# Minibinder variants against a Chryseobacterium RelE/ParE family toxin

A tryptophan on the first strand, lying beside two helices, marked the site on this target, a RelE/ParE family toxin of a type II toxin-antitoxin system from the Chryseobacterium group. All structures and binding outcomes here were computed, and none was measured.

Target sequence: MTKITWSVRAKKEIDKVYQYWTNHNESNIYSEKILDETLRMINLIRNQNKIGLKSSTKELRRVLILENFSLSYRTSTKEIRILSFFDNRQDPKKNKFN

Starting minibinder, 91 residues: SEEEDRANVRELKKLKREFARAVDEGAPPAEVRRRAKAIVKQGRYIMAVGGKAARKIAAKYFVAFWIVLSTNFDNPDELRDLWNSAKSDLN

Here is the predicted structure of the unmutated complex.
């Protein structure tokens, strides 16, 4: 069974995103949706790997969560390693220009 | 009410202690997942019904247990390392 692992960086980043939106909205509804969609995407990636739809690689891959968050990961036959989780809208340069 | 919030937070903290004990004692992965699910469920309940202070406490722990649920671990030693890492990140 393919293992799902999280880097220390990725754990901190998704926690920071959760806390930011929970505080900003004074509600965890959107923050929980971020987590639910992230888990759904992780399971889709695992299913693709389980049935051999893509070859093993150490290349960085990226997918979007709810259009605005980037999940970065690497896959092998034994492991899917979550490397980072980034909110594209919280880039200080973007926030300044918006 | 504040009384209900205090009781709900007390229950969350109890569930966390029971989870930590189970991990330390090498409980099977299935039991640890059930305990993590209970913590997440209690946290969501507090977020839905609790006041601002109780919601802030619940949110503080939510992601660490969610990460446990997002991983597939096969043995107690792997889980113990994962929990110790997550615990360190929260502190």
């Amino acid at each position: 069974m393919t293992k799902i692992t999280w880097s220390v960086r990725a754990k901190k980043e998704i926690d920071k995103v959760y806390q930011y939106w929970t505080n900003h909205n004074e509600s965890n509804i959107y923050s929980e949706k971020i987590l639910d969609e992230t888990l759904r995407m992780i399971n889709l990636i695992r299913n693709q790997n389980k049935i051999g739809l893509k070859s093993s690689t150490k290349e960085l891959r990226r997918v979007l969560i709810l259009e605005n968050f980037s999940l970065s990961y690497r896959t092998s036959t034994k492991e899917i390693r979550i490397l980072s989780f980034f909110d594209n809208r919280q880039d200080p340069k973007k926030n300044k220009f918006n | 009410s504040e009384e209900e919030d205090r009781a709900n937070v007390r229950e969350l903290k109890k569930l966390k202690r029971e989870f930590a004990r189970a991990v330390d004692e090498g409980a099977p992965p299935a039991e640890v997942r059930r305990r993590a699910k209970a913590i997440v469920k209690q946290g969501r309940y507090i977020m839905a019904v609790g006041g601002k202070a109780a919601r802030k406490i619940a949110a503080k722990y939510f992601v660490a247990f969610w990460i446990v649920l997002s991983t597939n671990f096969d043995n107690p030693d792997e889980l113990r390392d994962l929990w110790n890492s997550a615990k360190s990140d929260l502190n």

In the starting model, binder helix 3 presented Phe62, Val63, Trp66, Ile67 and Ser70 to that tryptophan, Trp6, and the neighboring target helices. The following loop met the target's N-terminus, while binder helices 2 and 4 supplied flanking contacts. Every mutation below was in the binder, and each step was made from and compared with the running best, initially the starting design.

## 1. I67S+E78Y

I67S+E78Y gave a much poorer predicted binder. Binder Ile67 had rested against target Trp6 and Lys11, and Glu78 on helix 4 had formed a salt bridge with target Lys3. The variant could not be placed reliably. Lost hydrophobic cover, the lost charge pair or both may have been responsible.

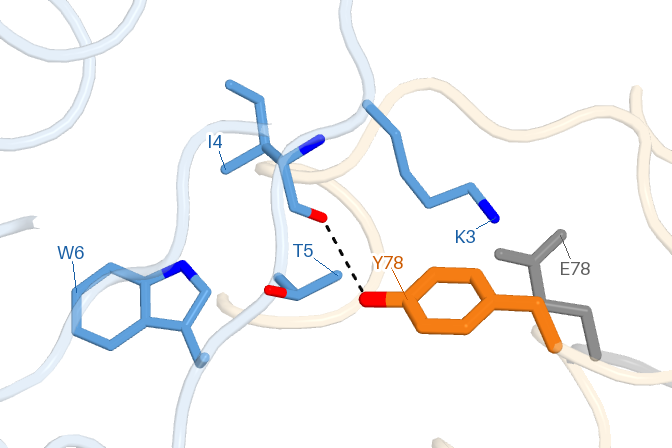
E78Y is shown near target Lys3, Thr5 and Trp6, with the old side chain gray, the new one orange and target residues blue. The close-ups each come from a single predicted structure, whose polar contacts are dashed; the text goes by what most predictions agree on, which may be fewer bonds.

## 2. R55A+V63S

With R55A+V63S, predicted binding was greatly reduced. On binder helix 3, Arg55 had lacked a steady partner, whereas Val63 had lain against target Asp15 and Tyr18. No dependable complex emerged. Putting a small hydroxyl where valine had met the aromatic ring seemed the likelier cause, although neither mutation was tested alone.

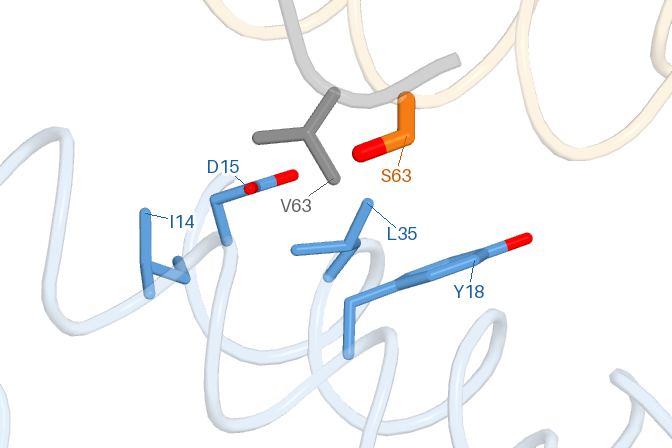
V63S is shown with target Ile14, Asp15, Tyr18 and Leu35.

## 3. K60T+S70W

Predicted binding was far weaker after K60T+S70W. Binder Lys60 had only grazed target Gln19, while Ser70, at the end of helix 3, had hydrogen-bonded to target Trp6. Tryptophan removed the hydroxyl and may have been too large for the space, but the variant's placement was too uncertain to confirm any crowding.

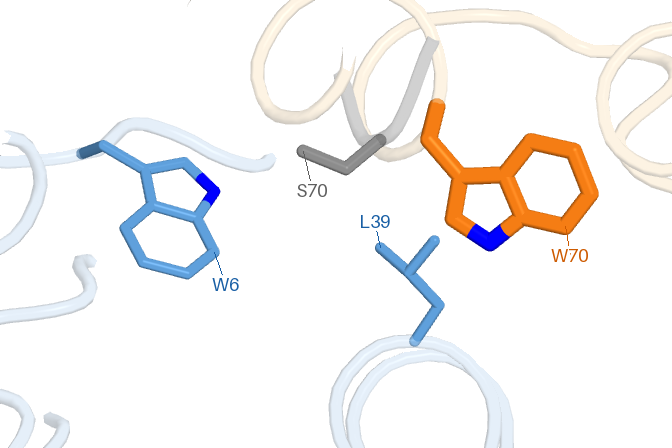
S70W is shown beside target Trp6 and Leu39.

## 4. R44P+A59S

R44P+A59S left predicted binding essentially unchanged and was not kept. Arg44 on binder helix 2 had formed salt bridges with target Glu32 and Asp36. Proline lost both, but still touched Glu32 and made a backbone hydrogen bond to target Asn28. Binder Ala59 had brushed target Tyr18 and Gln19, and serine there hydrogen-bonded to Asp15 and Gln19. The new bonds may have offset the lost charge pairs, or neither set mattered much.

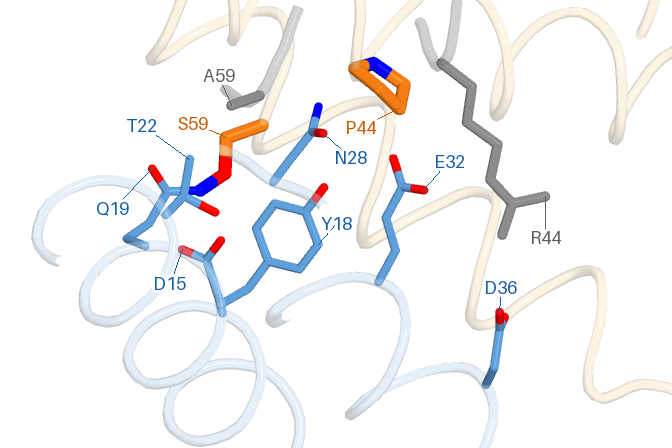
R44P and A59S are shown with target Asp15, Gln19, Asn28, Glu32 and Asp36.

## 5. A59N+T71L

A59N+T71L produced a far poorer predicted binder. Binder Ala59 had sat at the edge of target Tyr18 and Gln19, and Thr71, in the loop, had leaned on target Ile4. Both replacements were larger and might have fitted badly, but no trustworthy arrangement was available to explain the result.

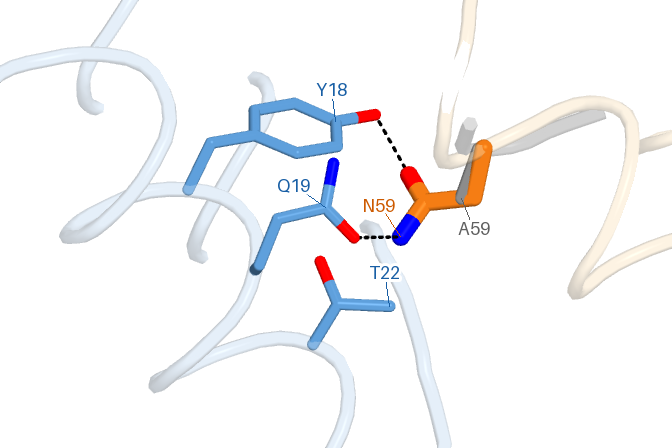
A59N is shown near target Tyr18, Gln19 and Thr22.

## 6. R44F+E78Q

R44F+E78Q reduced predicted binding. It removed the charges that had paired binder Arg44 with target Glu32 and Asp36, and binder Glu78 with target Lys3, and the complex became uncertain. Since the loss of Arg44 had been tolerated in step 4, suspicion fell on neutralizing Glu78 or on placing phenylalanine beside acidic residues.

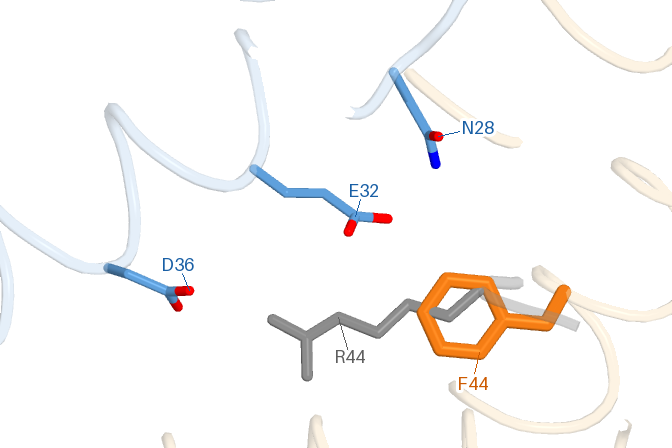
R44F is shown with target Asn28, Glu32 and Asp36.

## 7. F62D+I67K

Predicted binding was weaker with F62D+I67K. Binder Phe62 had covered target Tyr18 and Leu35, and Ile67 had covered target Trp6 and Lys11. The binder now sat differently, with Asp62 paired to target Lys11 but close to the like-charged Asp15, and Lys67 without a steady partner. Two charges probably suited this largely hydrophobic face poorly.

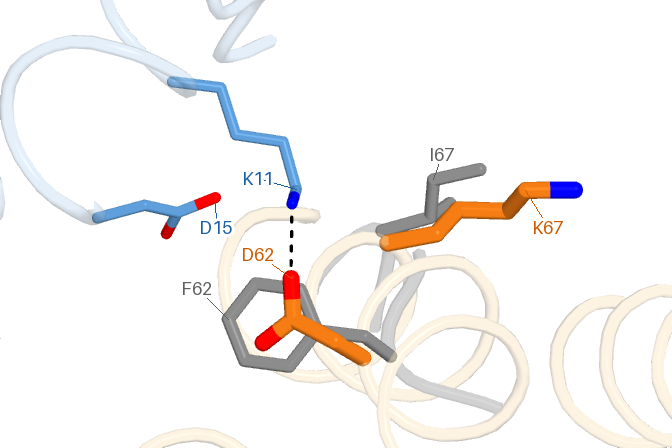
F62D and I67K are shown with target Lys11 and Asp15, the old binder overlaid on the new pose.

## 8. S70F+N72D

S70F+N72D improved predicted binding and became the running best. Binder Asn72 had touched target Met1 and hydrogen-bonded to the backbone of Thr2. Asp72 instead lay against target Lys3, made a backbone-to-backbone hydrogen bond with Ile4 and formed a salt bridge with Arg46.

Binder position 70 exchanged its hydrogen bond to target Trp6 for contact with Leu39. Elsewhere, binder Arg55, Ala59 and Lys60 gained contacts with target Glu26, Thr22 and Gln19, respectively, while Trp66 drew away from target Trp6, Ile14 and Thr38. Anchoring the loop to the target strand plausibly outweighed those losses, though the two mutations were not separated.

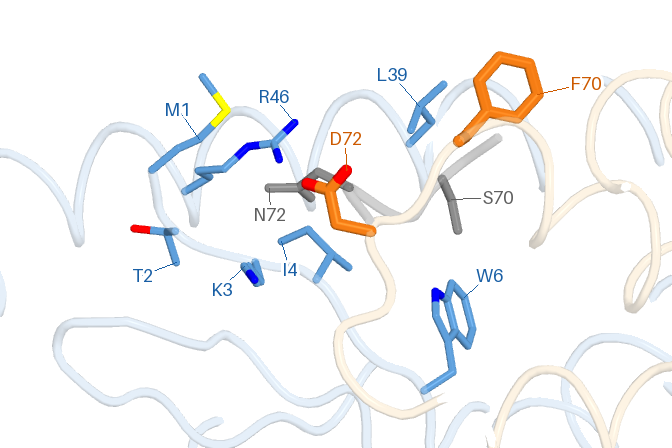
N72D and S70F are shown with target Lys3, Ile4, Trp6, Leu39 and Arg46.

## 9. A59R+E78D

A59R+E78D made predicted binding much weaker. Binder Ala59 had nestled among target Tyr18, Gln19 and Thr22, of which arginine kept only Gln19. Binder position 78 traded a backbone hydrogen bond to target Lys11 for a salt bridge with Lys3. The binder shifted, returning Trp66 to target Trp6 and Ile14 but losing contacts made by its Met47, Arg55 and Lys60. Arginine may have been too long for the niche that alanine had occupied.

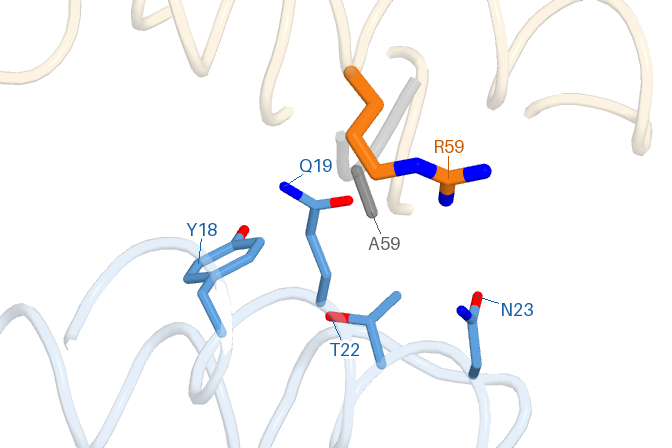
A59R is shown near target Tyr18, Gln19, Thr22 and Asn23.

## 10. D74E+E78I

The D74E+E78I variant was a poorer predicted binder. In the binder loop, Glu74 preserved the salt bridge to target Lys3 but not the close packing of Asp74. Binder Ile78 lost the hydrogen bond to target Lys11 and scarcely reached Thr5. Binder Trp66 and Phe70 gained contact with target Trp6, while Ala59 and Arg55 lost contacts. Isoleucine probably offered little to this lysine-flanked edge.

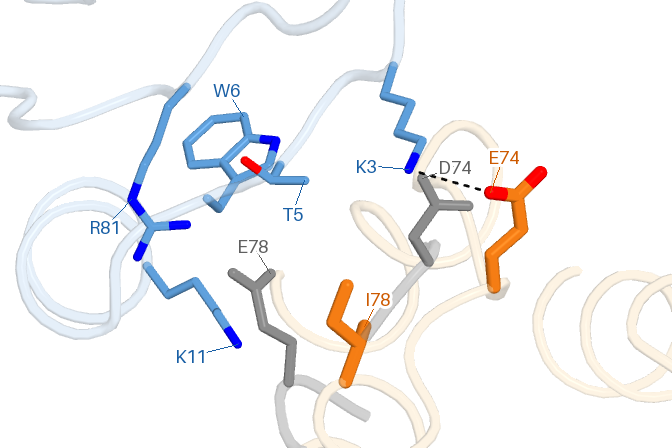
E78I and D74E are shown with target Lys3, Thr5, Trp6 and Lys11.

## 11. F70S+A86V

Predicted binding was stronger with F70S+A86V, which became the running best. Restoring binder Ser70 gave up contact with target Leu39 and recovered the hydrogen bond to Trp6. On helix 4, Val86 reached target Lys11, where alanine had made no steady contact. Lysine's long hydrocarbon stem can support such nonpolar packing.

The binder also shifted, gaining a backbone hydrogen bond from Ala59 to target Gln19, a salt bridge from Lys60 to target Asp15 and contact between Phe62 and target Glu32, while Met47 left target Tyr18. Either mutation could have driven the gain. Asp72 stayed, and its company in step 8, Phe70, proved dispensable.

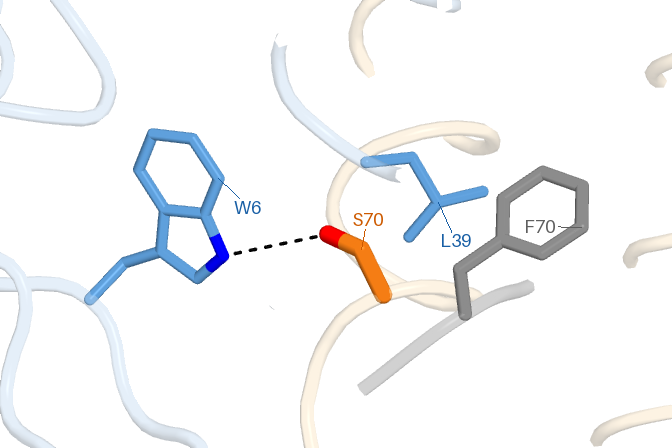
F70S is shown beside target Trp6 and Leu39.

## 12. I67V+L82I

I67V+L82I weakened predicted binding. Binder Ile67 had contacted target Lys11 and Ile14, whereas the shorter valine met Trp6 and Lys11. Binder position 82 lost its faint touch on Lys11, and contacts with target Asn28 and Glu32 disappeared elsewhere. The extra reach of isoleucine at position 67 may have helped to seat helix 3.

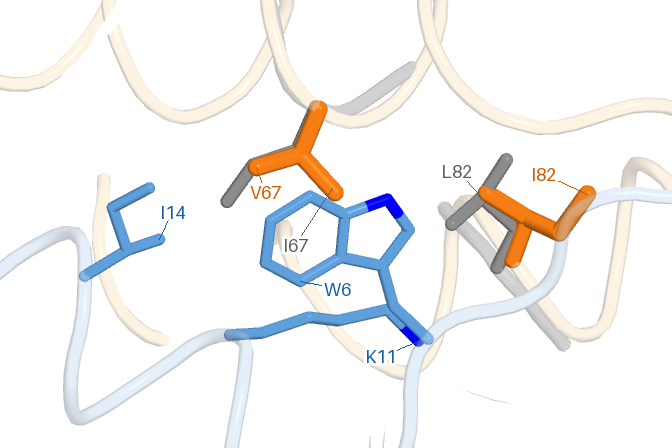
I67V and L82I are shown with target Trp6, Lys11 and Ile14.

## 13. D72E+E78D

After D72E+E78D, predicted binding was sharply reduced. Binder Glu72 retained the salt bridge to target Arg46 and the backbone pairing with Ile4, and added packing against Met1 and Ile4. However, it lost the hydrogen bond from the aspartate side chain to the Ile4 backbone. Binder Asp78 still paired with target Lys3, but Asp74 no longer did, and Ile67 left target Ile14. With both charges conserved, side-chain length apparently mattered, although these modest contact changes only partly explained so large a drop.

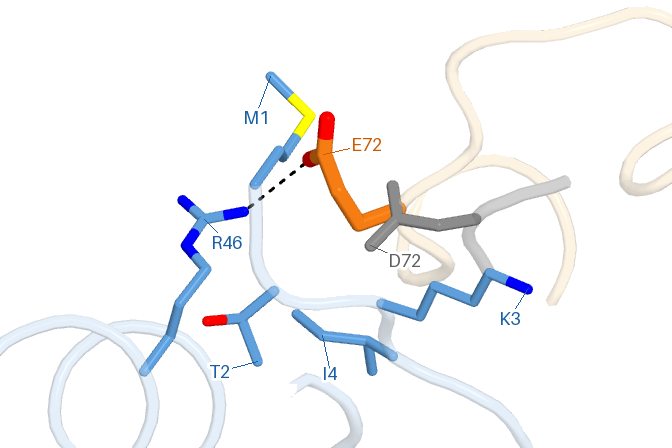
D72E is shown with target Met1, Lys3, Ile4 and Arg46.

## 14. F62S+V63I

Predicted binding stayed about level with F62S+V63I, and the running best stood. Binder Phe62 had pressed against target Tyr18, Glu32 and Leu35, while serine only skimmed the first two. Binder Ile63 kept valine's contacts with target Asp15 and Tyr18 and added Ile14 and Leu35. That extra hydrophobic reach may have compensated for the missing ring and for contacts lost by binder Lys60 and Val86.

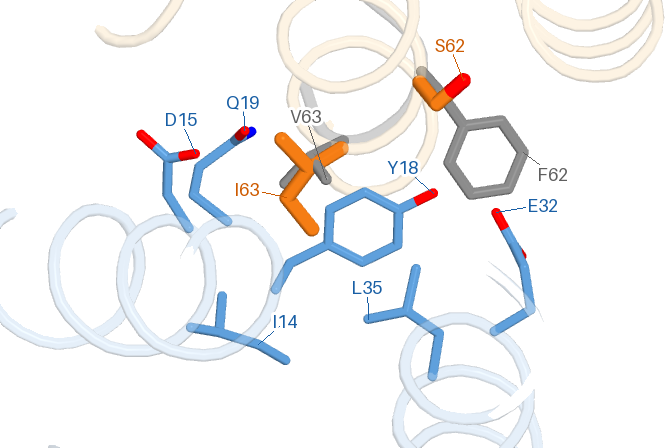
V63I and F62S are shown with target Ile14, Asp15, Tyr18, Glu32 and Leu35.

## 15. F62I+D89L

F62I+D89L yielded a better predicted binder and was carried forward as the running best. Binder Ile62 kept only target Tyr18 among phenylalanine's partners. On helix 4, Asp89 had sat near the like-charged target Asp15, and leucine now lay against both Lys12 and Asp15. Replacing repulsion with packing was the more plausible source of the gain, though it was not isolated.

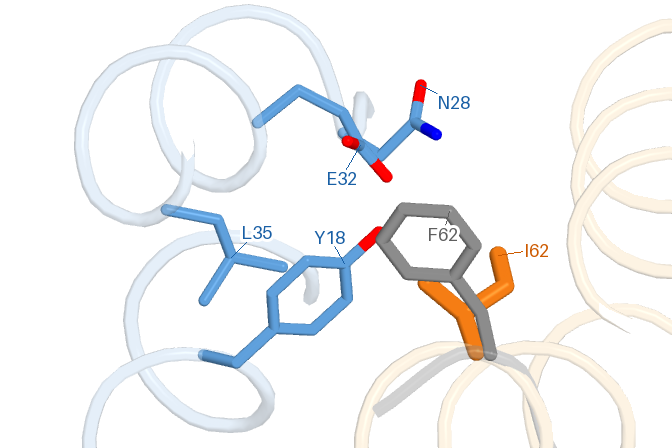
F62I is shown near target Tyr18, Asn28, Glu32 and Leu35.

## 16. W66D+E78W

W66D+E78W greatly reduced predicted binding. Binder Trp66 had filled a pocket lined by target Trp6, Ile14, Leu35, Thr38 and Leu39, and Glu78 had paired with target Lys3. No reliable binding mode remained. A short carboxylate would leave that pocket mostly empty and be costly to bury, and the lost salt bridge may have added to the damage.

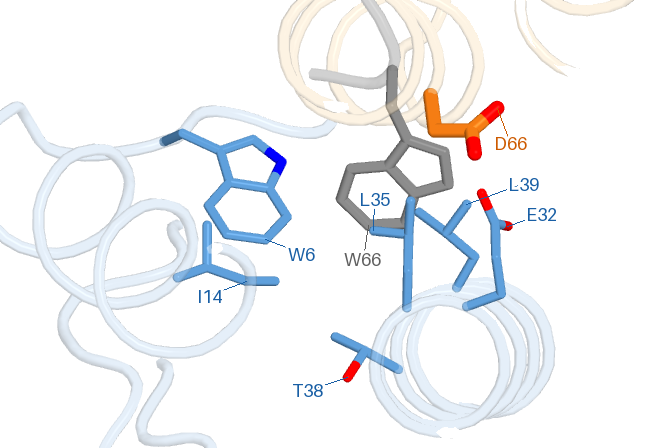
W66D is shown among target Trp6, Ile14, Leu35, Thr38 and Leu39.

## 17. A59S+T71S

With A59S+T71S, predicted binding was practically unchanged, and the pair was not adopted. Binder Ser59 kept alanine's contact with target Tyr18 and its backbone hydrogen bond to Gln19, adding a side-chain bond to the same glutamine. Binder position 71 remained in marginal contact with target Ile4 and Trp6. The added bond may have done little more than replace one with water.

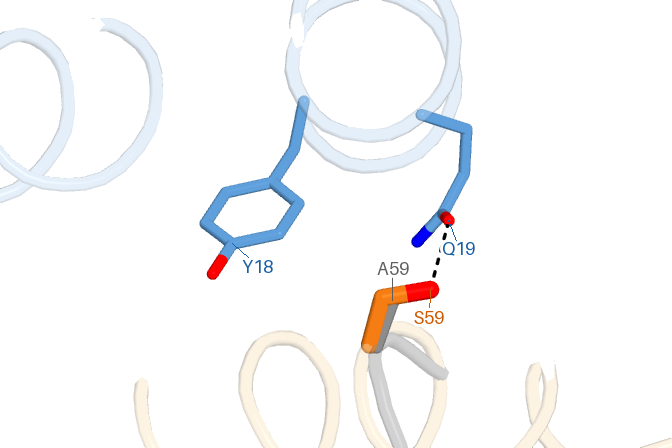
A59S is shown beside target Tyr18 and Gln19.

## 18. W66M+S70I

W66M+S70I was a much poorer predicted binder. Of the target pocket that binder Trp66 had filled, methionine reached only Leu35. Binder Ile70 touched target Trp6 and Leu39 but could not make serine's hydrogen bond. Because a hydrophobic residue at position 70 had been tolerated in step 8, the loss of the broad indole ring was the likelier cause.

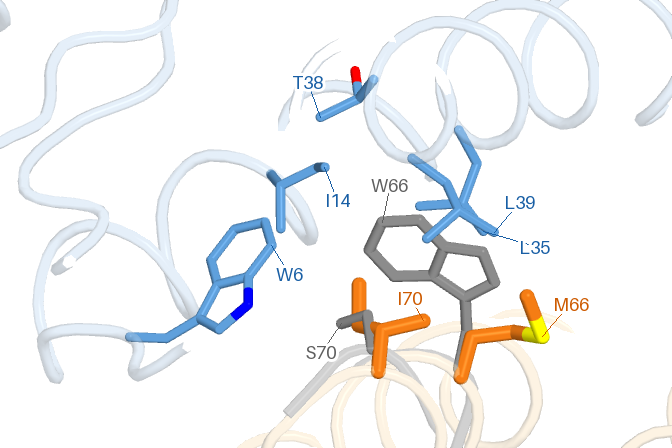
W66M and S70I are shown with target Trp6, Ile14, Leu35, Thr38 and Leu39.

## The best design and what the predictions favored

The overall best came from step 15. It differed from the start by F62I+N72D+A86V+D89L and was a far better predicted binder, with a confidently modelled interface.

Final sequence: SEEEDRANVRELKKLKREFARAVDEGAPPAEVRRRAKAIVKQGRYIMAVGGKAARKIAAKYIVAFWIVLSTDFDNPDELRDLWNSVKSLLN

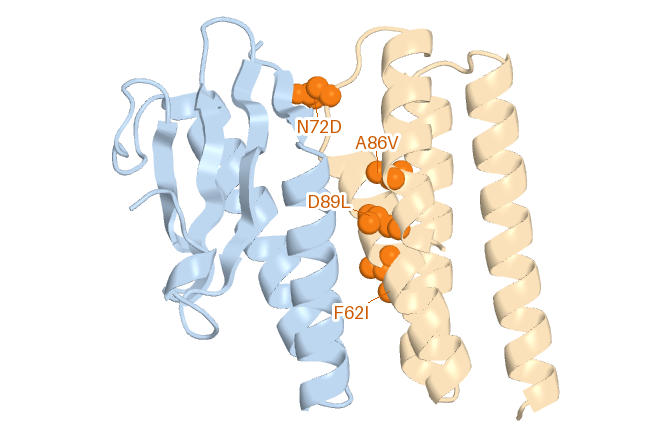
The whole final complex is shown with the target pale blue, the binder pale orange and side chains that differ from the start as orange spheres.

Because mutations came in pairs, preferences at single positions remained inferences. The predictions favored a hydrophobic center on binder helix 3: tryptophan at 66 in the pocket beside target Trp6, isoleucine at 67 against target Lys11 and Ile14, and valine or isoleucine at 63 against target Tyr18. Binder position 62 did not need an aromatic ring. Small residues suited the ends of this patch, with alanine or serine at 59 and, in the best design, a hydrogen-bonding serine at 70.

Around that center, the predictions favored acids facing the target's basic strand region, with binder Asp72 engaging target Ile4 and Arg46, and Asp74 and Glu78 pairing with target Lys3. On helix 4, they favored aliphatic side chains at 86 and 89 against target Lys11, Lys12 and Asp15.

The changes to avoid, on these predictions, were polar or charged residues at binder positions 63, 66 and 67, smaller hydrophobic ones at 66 and 67, larger residues such as asparagine or arginine at 59, a longer acid at 72, and an acid beside target Asp15. Every pair that replaced binder Glu78, even with aspartate, reduced predicted binding.